Side-chain changes in a minibinder against a DUF5615 domain-containing protein

Our target was a DUF5615 domain-containing protein, with this sequence: MRCETVRTIAFSDLGEDIRTSLQGHRWLVIKGSELPQATAALAFSELEDVLVVVDHRGIDVEEGLWMRAVHLLLVWDVDEAIALQETSGITKVMATDQPVELLLW

The starting minibinder had this sequence: RKIVEEMKGKEVKAEVENYMYDEDGLLFKVALKVEVDGVEYNFYGLPINKDYVNVMVRQGNKLVEDFIITKKELEEMVDKIEELASQ

Predicted complex (target, then binder):
Amino acid sequence: MRCETVRTIAFSDLGEDIRTSLQGHRWLVIKGSELPQATAALAFSELEDVLVVVDHRGIDVEEGLWMRAVHLLLVWDVDEAIALQETSGITKVMATDQPVELLLW
Amino acid sequence: RKIVEEMKGKEVKAEVENYMYDEDGLLFKVALKVEVDGVEYNFYGLPINKDYVNVMVRQGNKLVEDFIITKKELEEMVDKIEELASQ
Repeated sequence: MRCETVRTIAFSDLGEDIRTSLQGHRWLVIKGSELPQATAALAFSELEDVLVVVDHRGIDVEEGLWMRAVHLLLVWDVDEAIALQETSGITKVMATDQPVELLLW
Repeated sequence: RKIVEEMKGKEVKAEVENYMYDEDGLLFKVALKVEVDGVEYNFYGLPINKDYVNVMVRQGNKLVEDFIITKKELEEMVDKIEELASQ
């Protein structure tokens, strides 16, 4: 059973007013394919009240400034997660086979 | 786990903000807000696969602790924290 007190919003669902769209949400999910648009559209410093999740499964991870703003990176493979955890500035890389809809709220 | 051990003897408040059980009735996902002597933490238990859950403990956006446990251990941990909060 799901509870609606902890909420997630996808980057693709953000409206024109980013701050208003984020109100009431704790998690922001960005697909790896959306990173160019998200980097262009978001001032990551303005996202202090949300946890930023990047779902990079199925796309090769490219280094970039977004890595410093990401609180959780999702990958498919444990060996990939370990390697990225050791070499990137991302604080948490998680290997999971669960769909993001089941992983978050 | 270190943070749960450190709760002993302190003032603990806990609120389960969200949870989900799998098809077998095992707790596999949880968002838990815990206050220890006035310091607020968020515990997020997120599923890795059918057997394991990754628990992240955050203070604000800062990752404080991170560990992997079974679904059964997840429920035991939540029960323990709630027990400490009731004293």

Every structure and outcome I describe is a model's prediction, untested by experiment.

The first candidate changed the binder's F to G at position 28, V to F at position 30, P to N at position 47 and I to M at position 48. It was predicted to fall far short of the incumbent, our starting design. On the binder's second strand, F28 had rested against target L102 and V30 had grazed W105. Binder P47 and I48, where the third strand ran into a loop, had made backbone hydrogen bonds to target T96. No reliable complex emerged, and we cannot blame any single change.

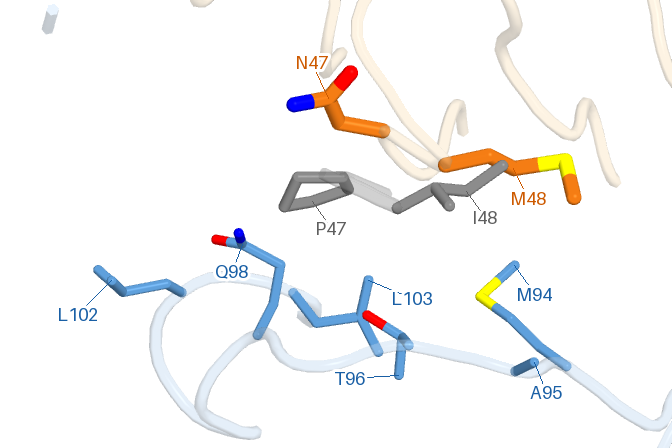
P to N at position 47 and I to M at position 48 are shown near target T96, Q98 and L103, with old side chains gray, new ones orange and target residues blue. Here and below, any dashes link polar atoms that lie close in one sampled model; some don't hold up in repeat predictions, and the text doesn't count them.

Next came L to G at position 46, and predicted engagement of the target waned sharply. From the binder's third strand, the leucine had nestled among target M94, L103, L104 and W105. With glycine, the model could not place the binder convincingly, probably because nothing was left to cover that hydrophobic patch.

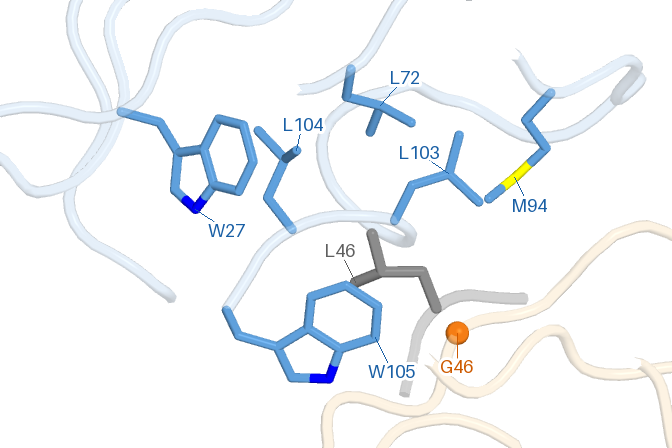
L to G at position 46 is shown among target M94, L103, L104 and W105.

Under I to M at position 48 alone, predicted binding was better, and this candidate became the incumbent. Both versions of this loop residue hydrogen-bonded through the backbone to target T96 and D97. Elsewhere, binder L46 gained contact with target W27, while binder N18 stopped packing against target C3. An unbranched, flexible side chain may have suited the loop, though the contacts did not clearly explain the gain.

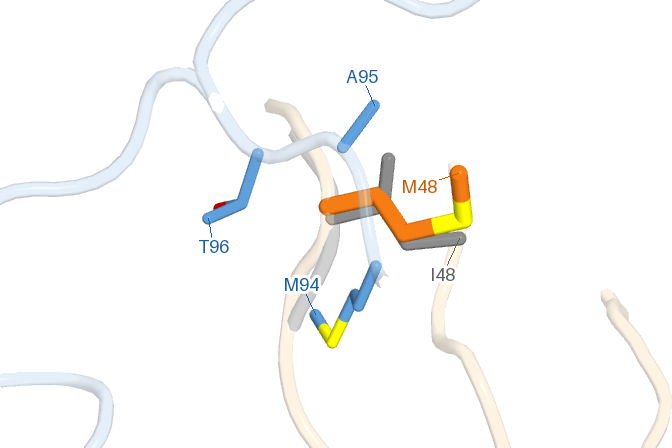
I to M at position 48 is shown beside target M94, A95 and T96.

For N to I at position 54, the computed effect on binding was strongly unfavorable. This asparagine, on the binder's fourth strand, had hydrogen-bonded to target K92 and lain against M94. The variant had no dependable bound structure. An isoleucine side chain cannot make that hydrogen bond, which may have mattered more than any extra hydrophobic surface.

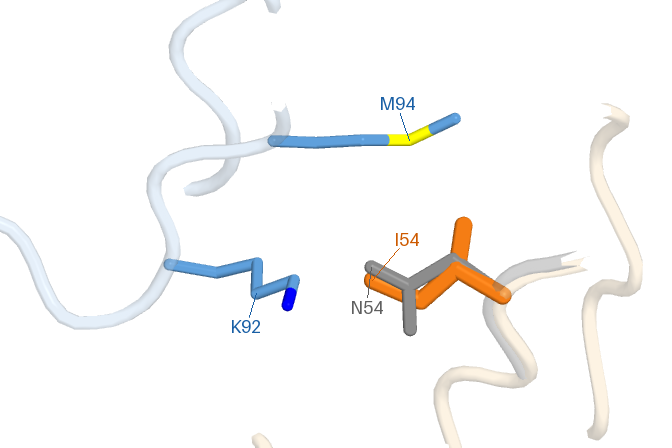
N to I at position 54 is overlaid on the earlier pose, beside target K92 and M94.

With V to I at position 16, the binder was predicted to perform much like the incumbent, which stayed. Neither residue kept up a contact with the target from this spot on the first strand, so the added carbon presumably had little to act on.

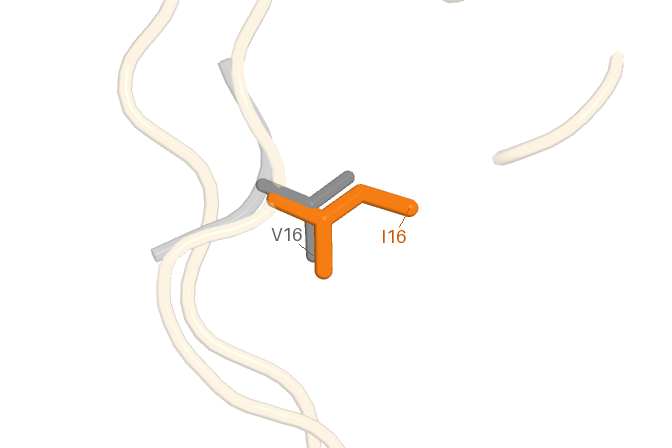
V to I at position 16 is shown with no target residue near enough to draw.

After P to D at position 47, modelled engagement dropped steeply. Besides its backbone bond to target T96, the proline had fitted against target Q98 and L103. Aspartate left the binder's placement uncertain. My reading is that the ring both held the end of the strand in shape and offered a nonpolar face, and a flexible, charged residue did neither.

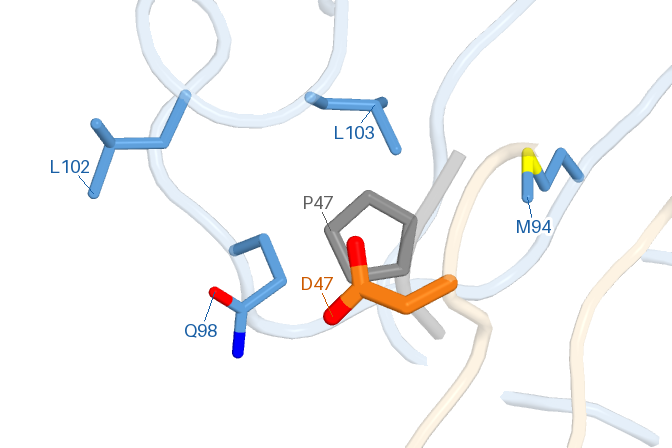
P to D at position 47 is shown near target Q98, L102 and L103.

Under K to V at position 29, Y to D at position 44, M to Y at position 48 and N to Q at position 61, predicted binding was far worse. Binder K29 had hydrogen-bonded to the backbone of target L102 and L104 and lain along L102, L103 and W105, whereas valine only brushed L102 and W105. Binder D44 formed a salt bridge with target R26, the tyrosine's hydrogen-bond partner, but gave up the ring's packing against W27 and L51.

In the binder's loops, Y48 lost the backbone bonds to target T96 and D97, while Q61 kept target V50 and H71 and added L47 and L51. The new contacts apparently could not repay the losses, though I cannot apportion the damage among the changes.

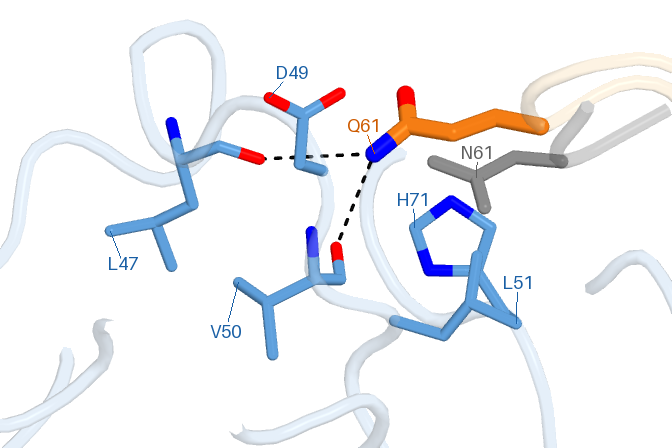
N to Q at position 61 is shown with target L47, V50, L51 and H71.

For N to W at position 18, the predicted effect on binding was essentially nil, and the change was dropped. Both residues leaned on target W105 from the first strand, but the binder shifted. Its V16 and Y19 met target M1, and its M20 met target L102. Meanwhile its E17 came away from target V6, and its K29 and A31 from target W105. It looked like an even trade.

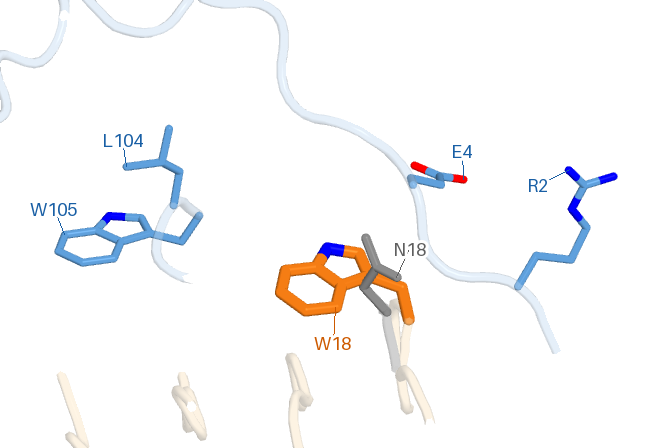
N to W at position 18 is shown near target R2, E4 and W105, with the old binder overlaid on the new pose.

The candidate with L to A at position 63 was predicted to underperform the incumbent. This fifth-strand leucine had only skimmed target T91 and K92, and alanine still skimmed T91. However, binder R58 lost its packing against target L51 and its hydrogen bond to the H71 backbone, and binder L46 lost target W27. The leucine may therefore have been supporting other interface residues.

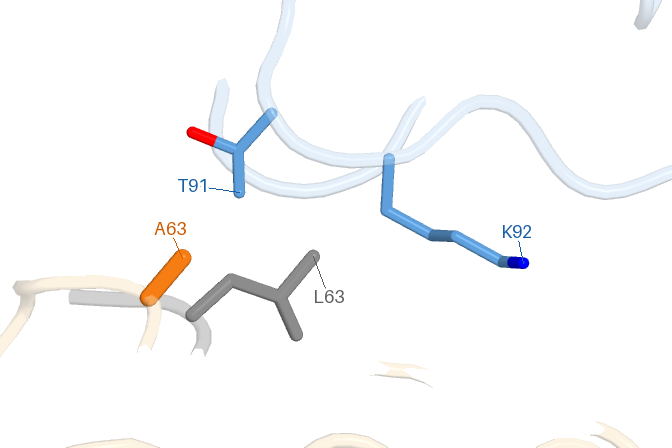
L to A at position 63 is shown beside target T91 and K92.

Then came Y to E at position 44, G to W at position 45, P to T at position 47 and N to Q at position 54, and computed engagement weakened greatly. The binder gave up the tyrosine that had met target W27 and L51, the proline against target L103 and the asparagine bonded to target K92. Tryptophan may also have crowded target W105, which the glycine had just reached. Without a trustworthy complex, these possible causes could not be separated.

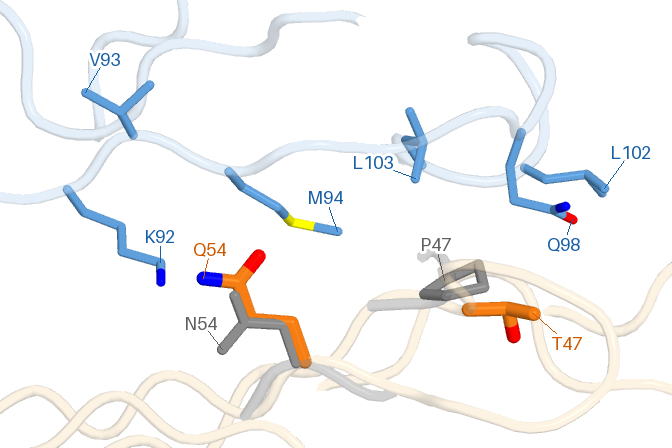
N to Q at position 54 and P to T at position 47 are overlaid on the earlier pose, near target K92, M94, Q98 and L103.

Under K to P at position 29, G to S at position 45, N to Y at position 54 and N to E at position 61, binding was expected to be much worse. Binder K29, N54 and N61 had all supplied hydrogen bonds, to target L102 and L104, to K92 and to V50 respectively, and now no convincing arrangement appeared. Proline lacks a backbone amide hydrogen and could have disturbed the second strand, but it was only one suspect.

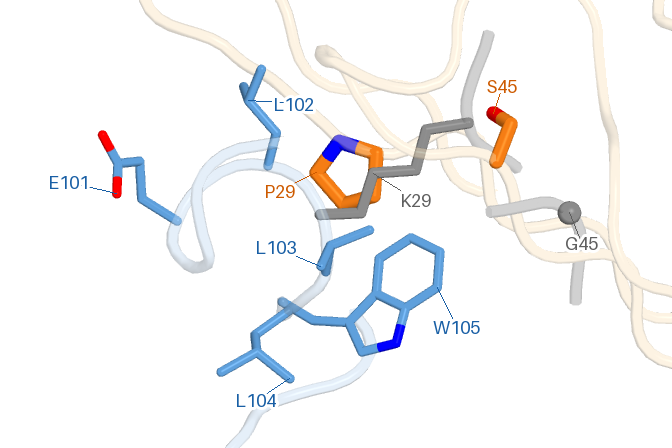
K to P at position 29 and G to S at position 45 are overlaid on the earlier pose, beside target L102, L104 and W105.

For N to I at position 18, L to A at position 46, P to D at position 47 and N to D at position 54, the modelled effect was heavily unfavorable. Binder N18 and L46 had shared target W105, and binder L46 and N54 had shared target M94. The new complex was too uncertain to read. Shrinking the leucine plausibly hurt, although the aspartate at position 47 had already caused a large loss by itself.

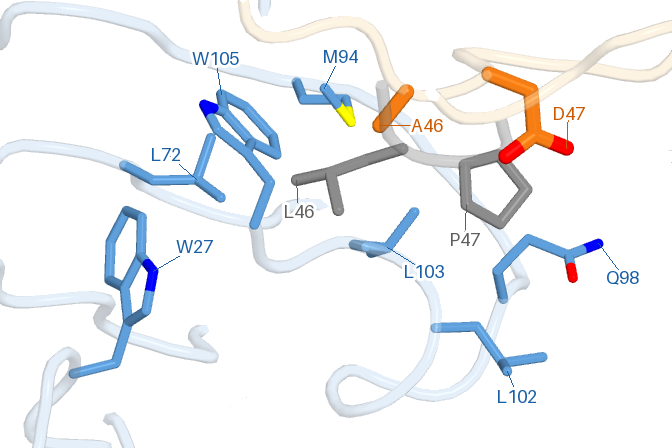
P to D at position 47 and L to A at position 46 are shown among target W27, M94, L103 and W105.

With M to W at position 48, the binder was predicted to trail the incumbent by a wide margin. Methionine had allowed backbone bonds to target T96 and D97, while tryptophan gave no credible docking. Recall that those bonds also vanished in the candidate carrying tyrosine here. Perhaps a bulky aromatic ring kept this loop from lying close to the target.

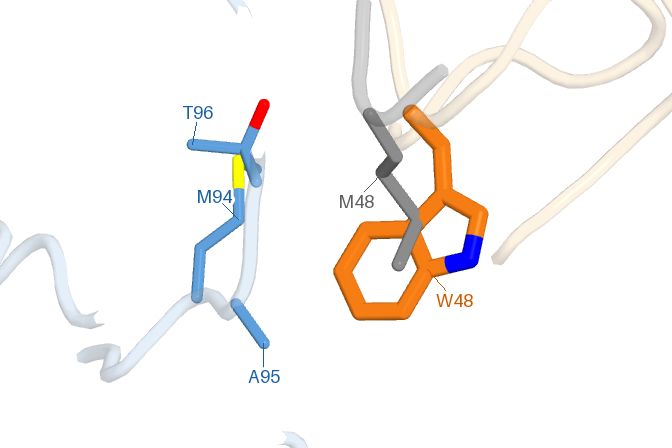
M to W at position 48 is shown next to target M94, A95 and T96.

After N to T at position 61, predicted engagement strengthened, giving a new incumbent that also carried M48. The asparagine in this binder loop had hydrogen-bonded to the backbone of target V50 and touched H71. Threonine lost the bond but packed against both. Its compact, partly nonpolar side chain may have fitted better, and a hydrogen bond can be worth little when water competes for it.

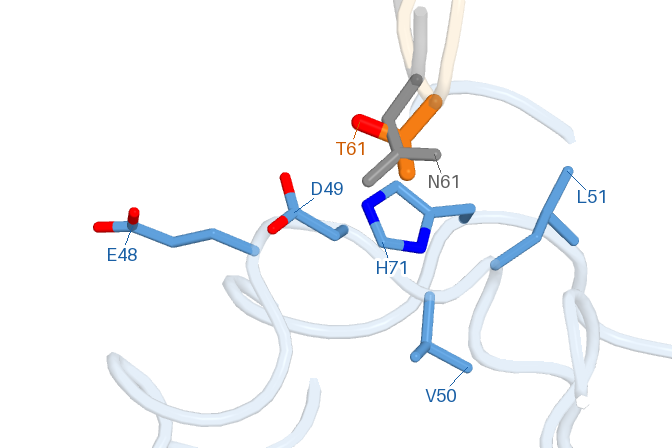
N to T at position 61 is shown with target D49, V50, L51 and H71.

Under V to I at position 16, M to R at position 20, F to M at position 28 and R to W at position 58, computed binding was better, and all four changes passed into the incumbent. Binder I16 lightly touched the target's N-terminus, R20 grazed target L102 as methionine had, and M28 met L102 more loosely than phenylalanine had.

On the fourth strand, W58 lost the arginine's hydrogen bond to the backbone of target H71, but kept the packing against L51 and H71 and extended it to T91. Target R26 exchanged a salt bridge with binder E17 for hydrogen bonds with binder N42 and G60, and binder L46 traded target W27 for L104. The broad tryptophan ring is a tempting explanation, but no candidate isolated it.

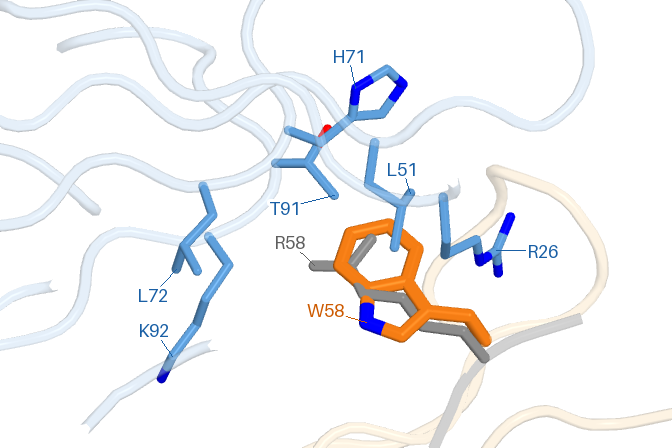
R to W at position 58 is shown among target R26, L51, H71 and T91.

For A to L at position 31, the predicted effect on binding was unfavorable, so alanine stayed. Both residues sat against target V6 and W105 from the second strand. Binder L46 slipped from target L104 back to W27, and binder R20 settled against target L102. I suspect alanine already filled the space, and leucine nudged the surrounding interface.

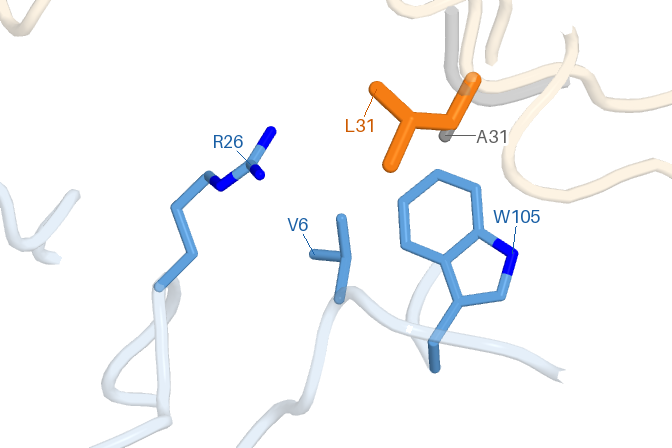
A to L at position 31 is shown beside target V6, R26 and W105.

The candidate with E to Q at position 15 was predicted to roughly match the incumbent and was not kept. The first-strand glutamate had rested on target C3, whereas glutamine made no lasting contact. Neither that contact nor the charge seemed to contribute much.

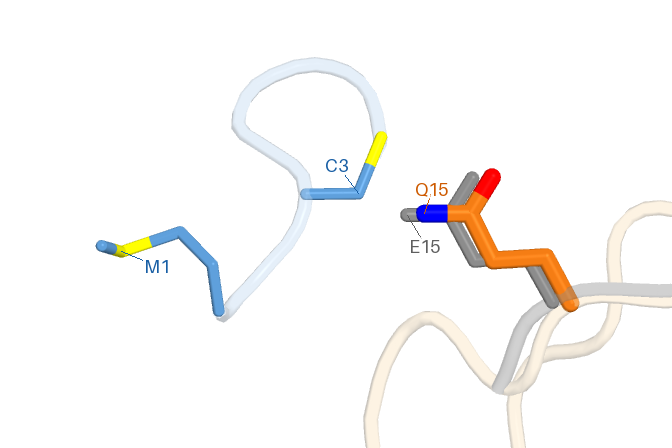
E to Q at position 15 is shown near target M1 and C3.

With E to Y at position 15, modelled engagement persisted about unchanged, and glutamate again stayed. Tyrosine gave up target C3 and only brushed T5, suggesting a tolerant position at the rim of the interface.

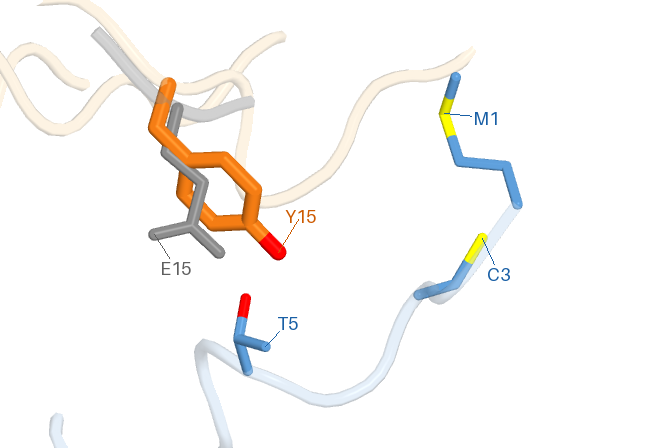
E to Y at position 15 is shown near target M1, C3 and T5.

The best design overall thus carried I16, R20, M28, M48, W58 and T61. It was predicted to bind far better than the start, with a confidently modelled interface, and had this sequence: RKIVEEMKGKEVKAEIENYRYDEDGLLMKVALKVEVDGVEYNFYGLPMNKDYVNVMVWQGTKLVEDFIITKKELEEMVDKIEELASQ

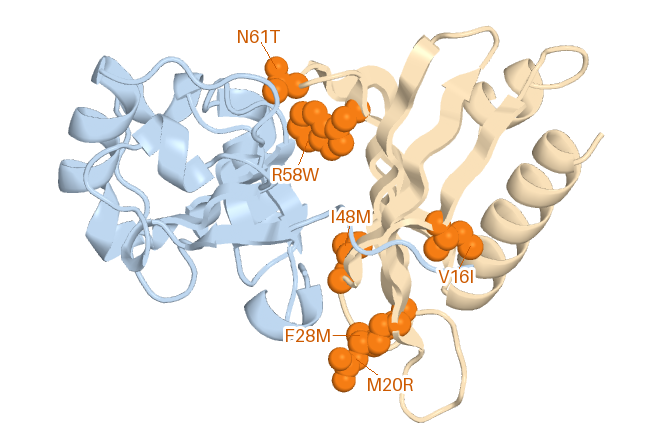
The whole final complex is shown with the target pale blue, the binder pale orange and the side chains that differ from the start as orange spheres.

So what did this target want from a binder? At the center, the predictions favored a hydrophobic leucine at position 46 against target M94, L103, L104 and W105, and proline at 47. At 48 they favored a flexible methionine, with its backbone bonded to target T96 and D97. Around these, they favored a hydrogen-bonding asparagine at 54 for target K92, a small alanine at 31 and a supporting leucine at 63. Toward target L51 and H71, they preferred a compact threonine at 61.

Lysine at 29 for the target's C-terminal backbone, tyrosine at 44 for target R26, W27 and L51, and tryptophan at 58 also belonged to the favored interface, though that evidence came only from combined changes. Positions 15, 16 and 18 tolerated the single changes tried. The predictions argued against stripping the side chain from 46 or shortening it at 63, putting aspartate at 47 or isoleucine at 54, adding bulk at 31, and placing a large aromatic ring at 48.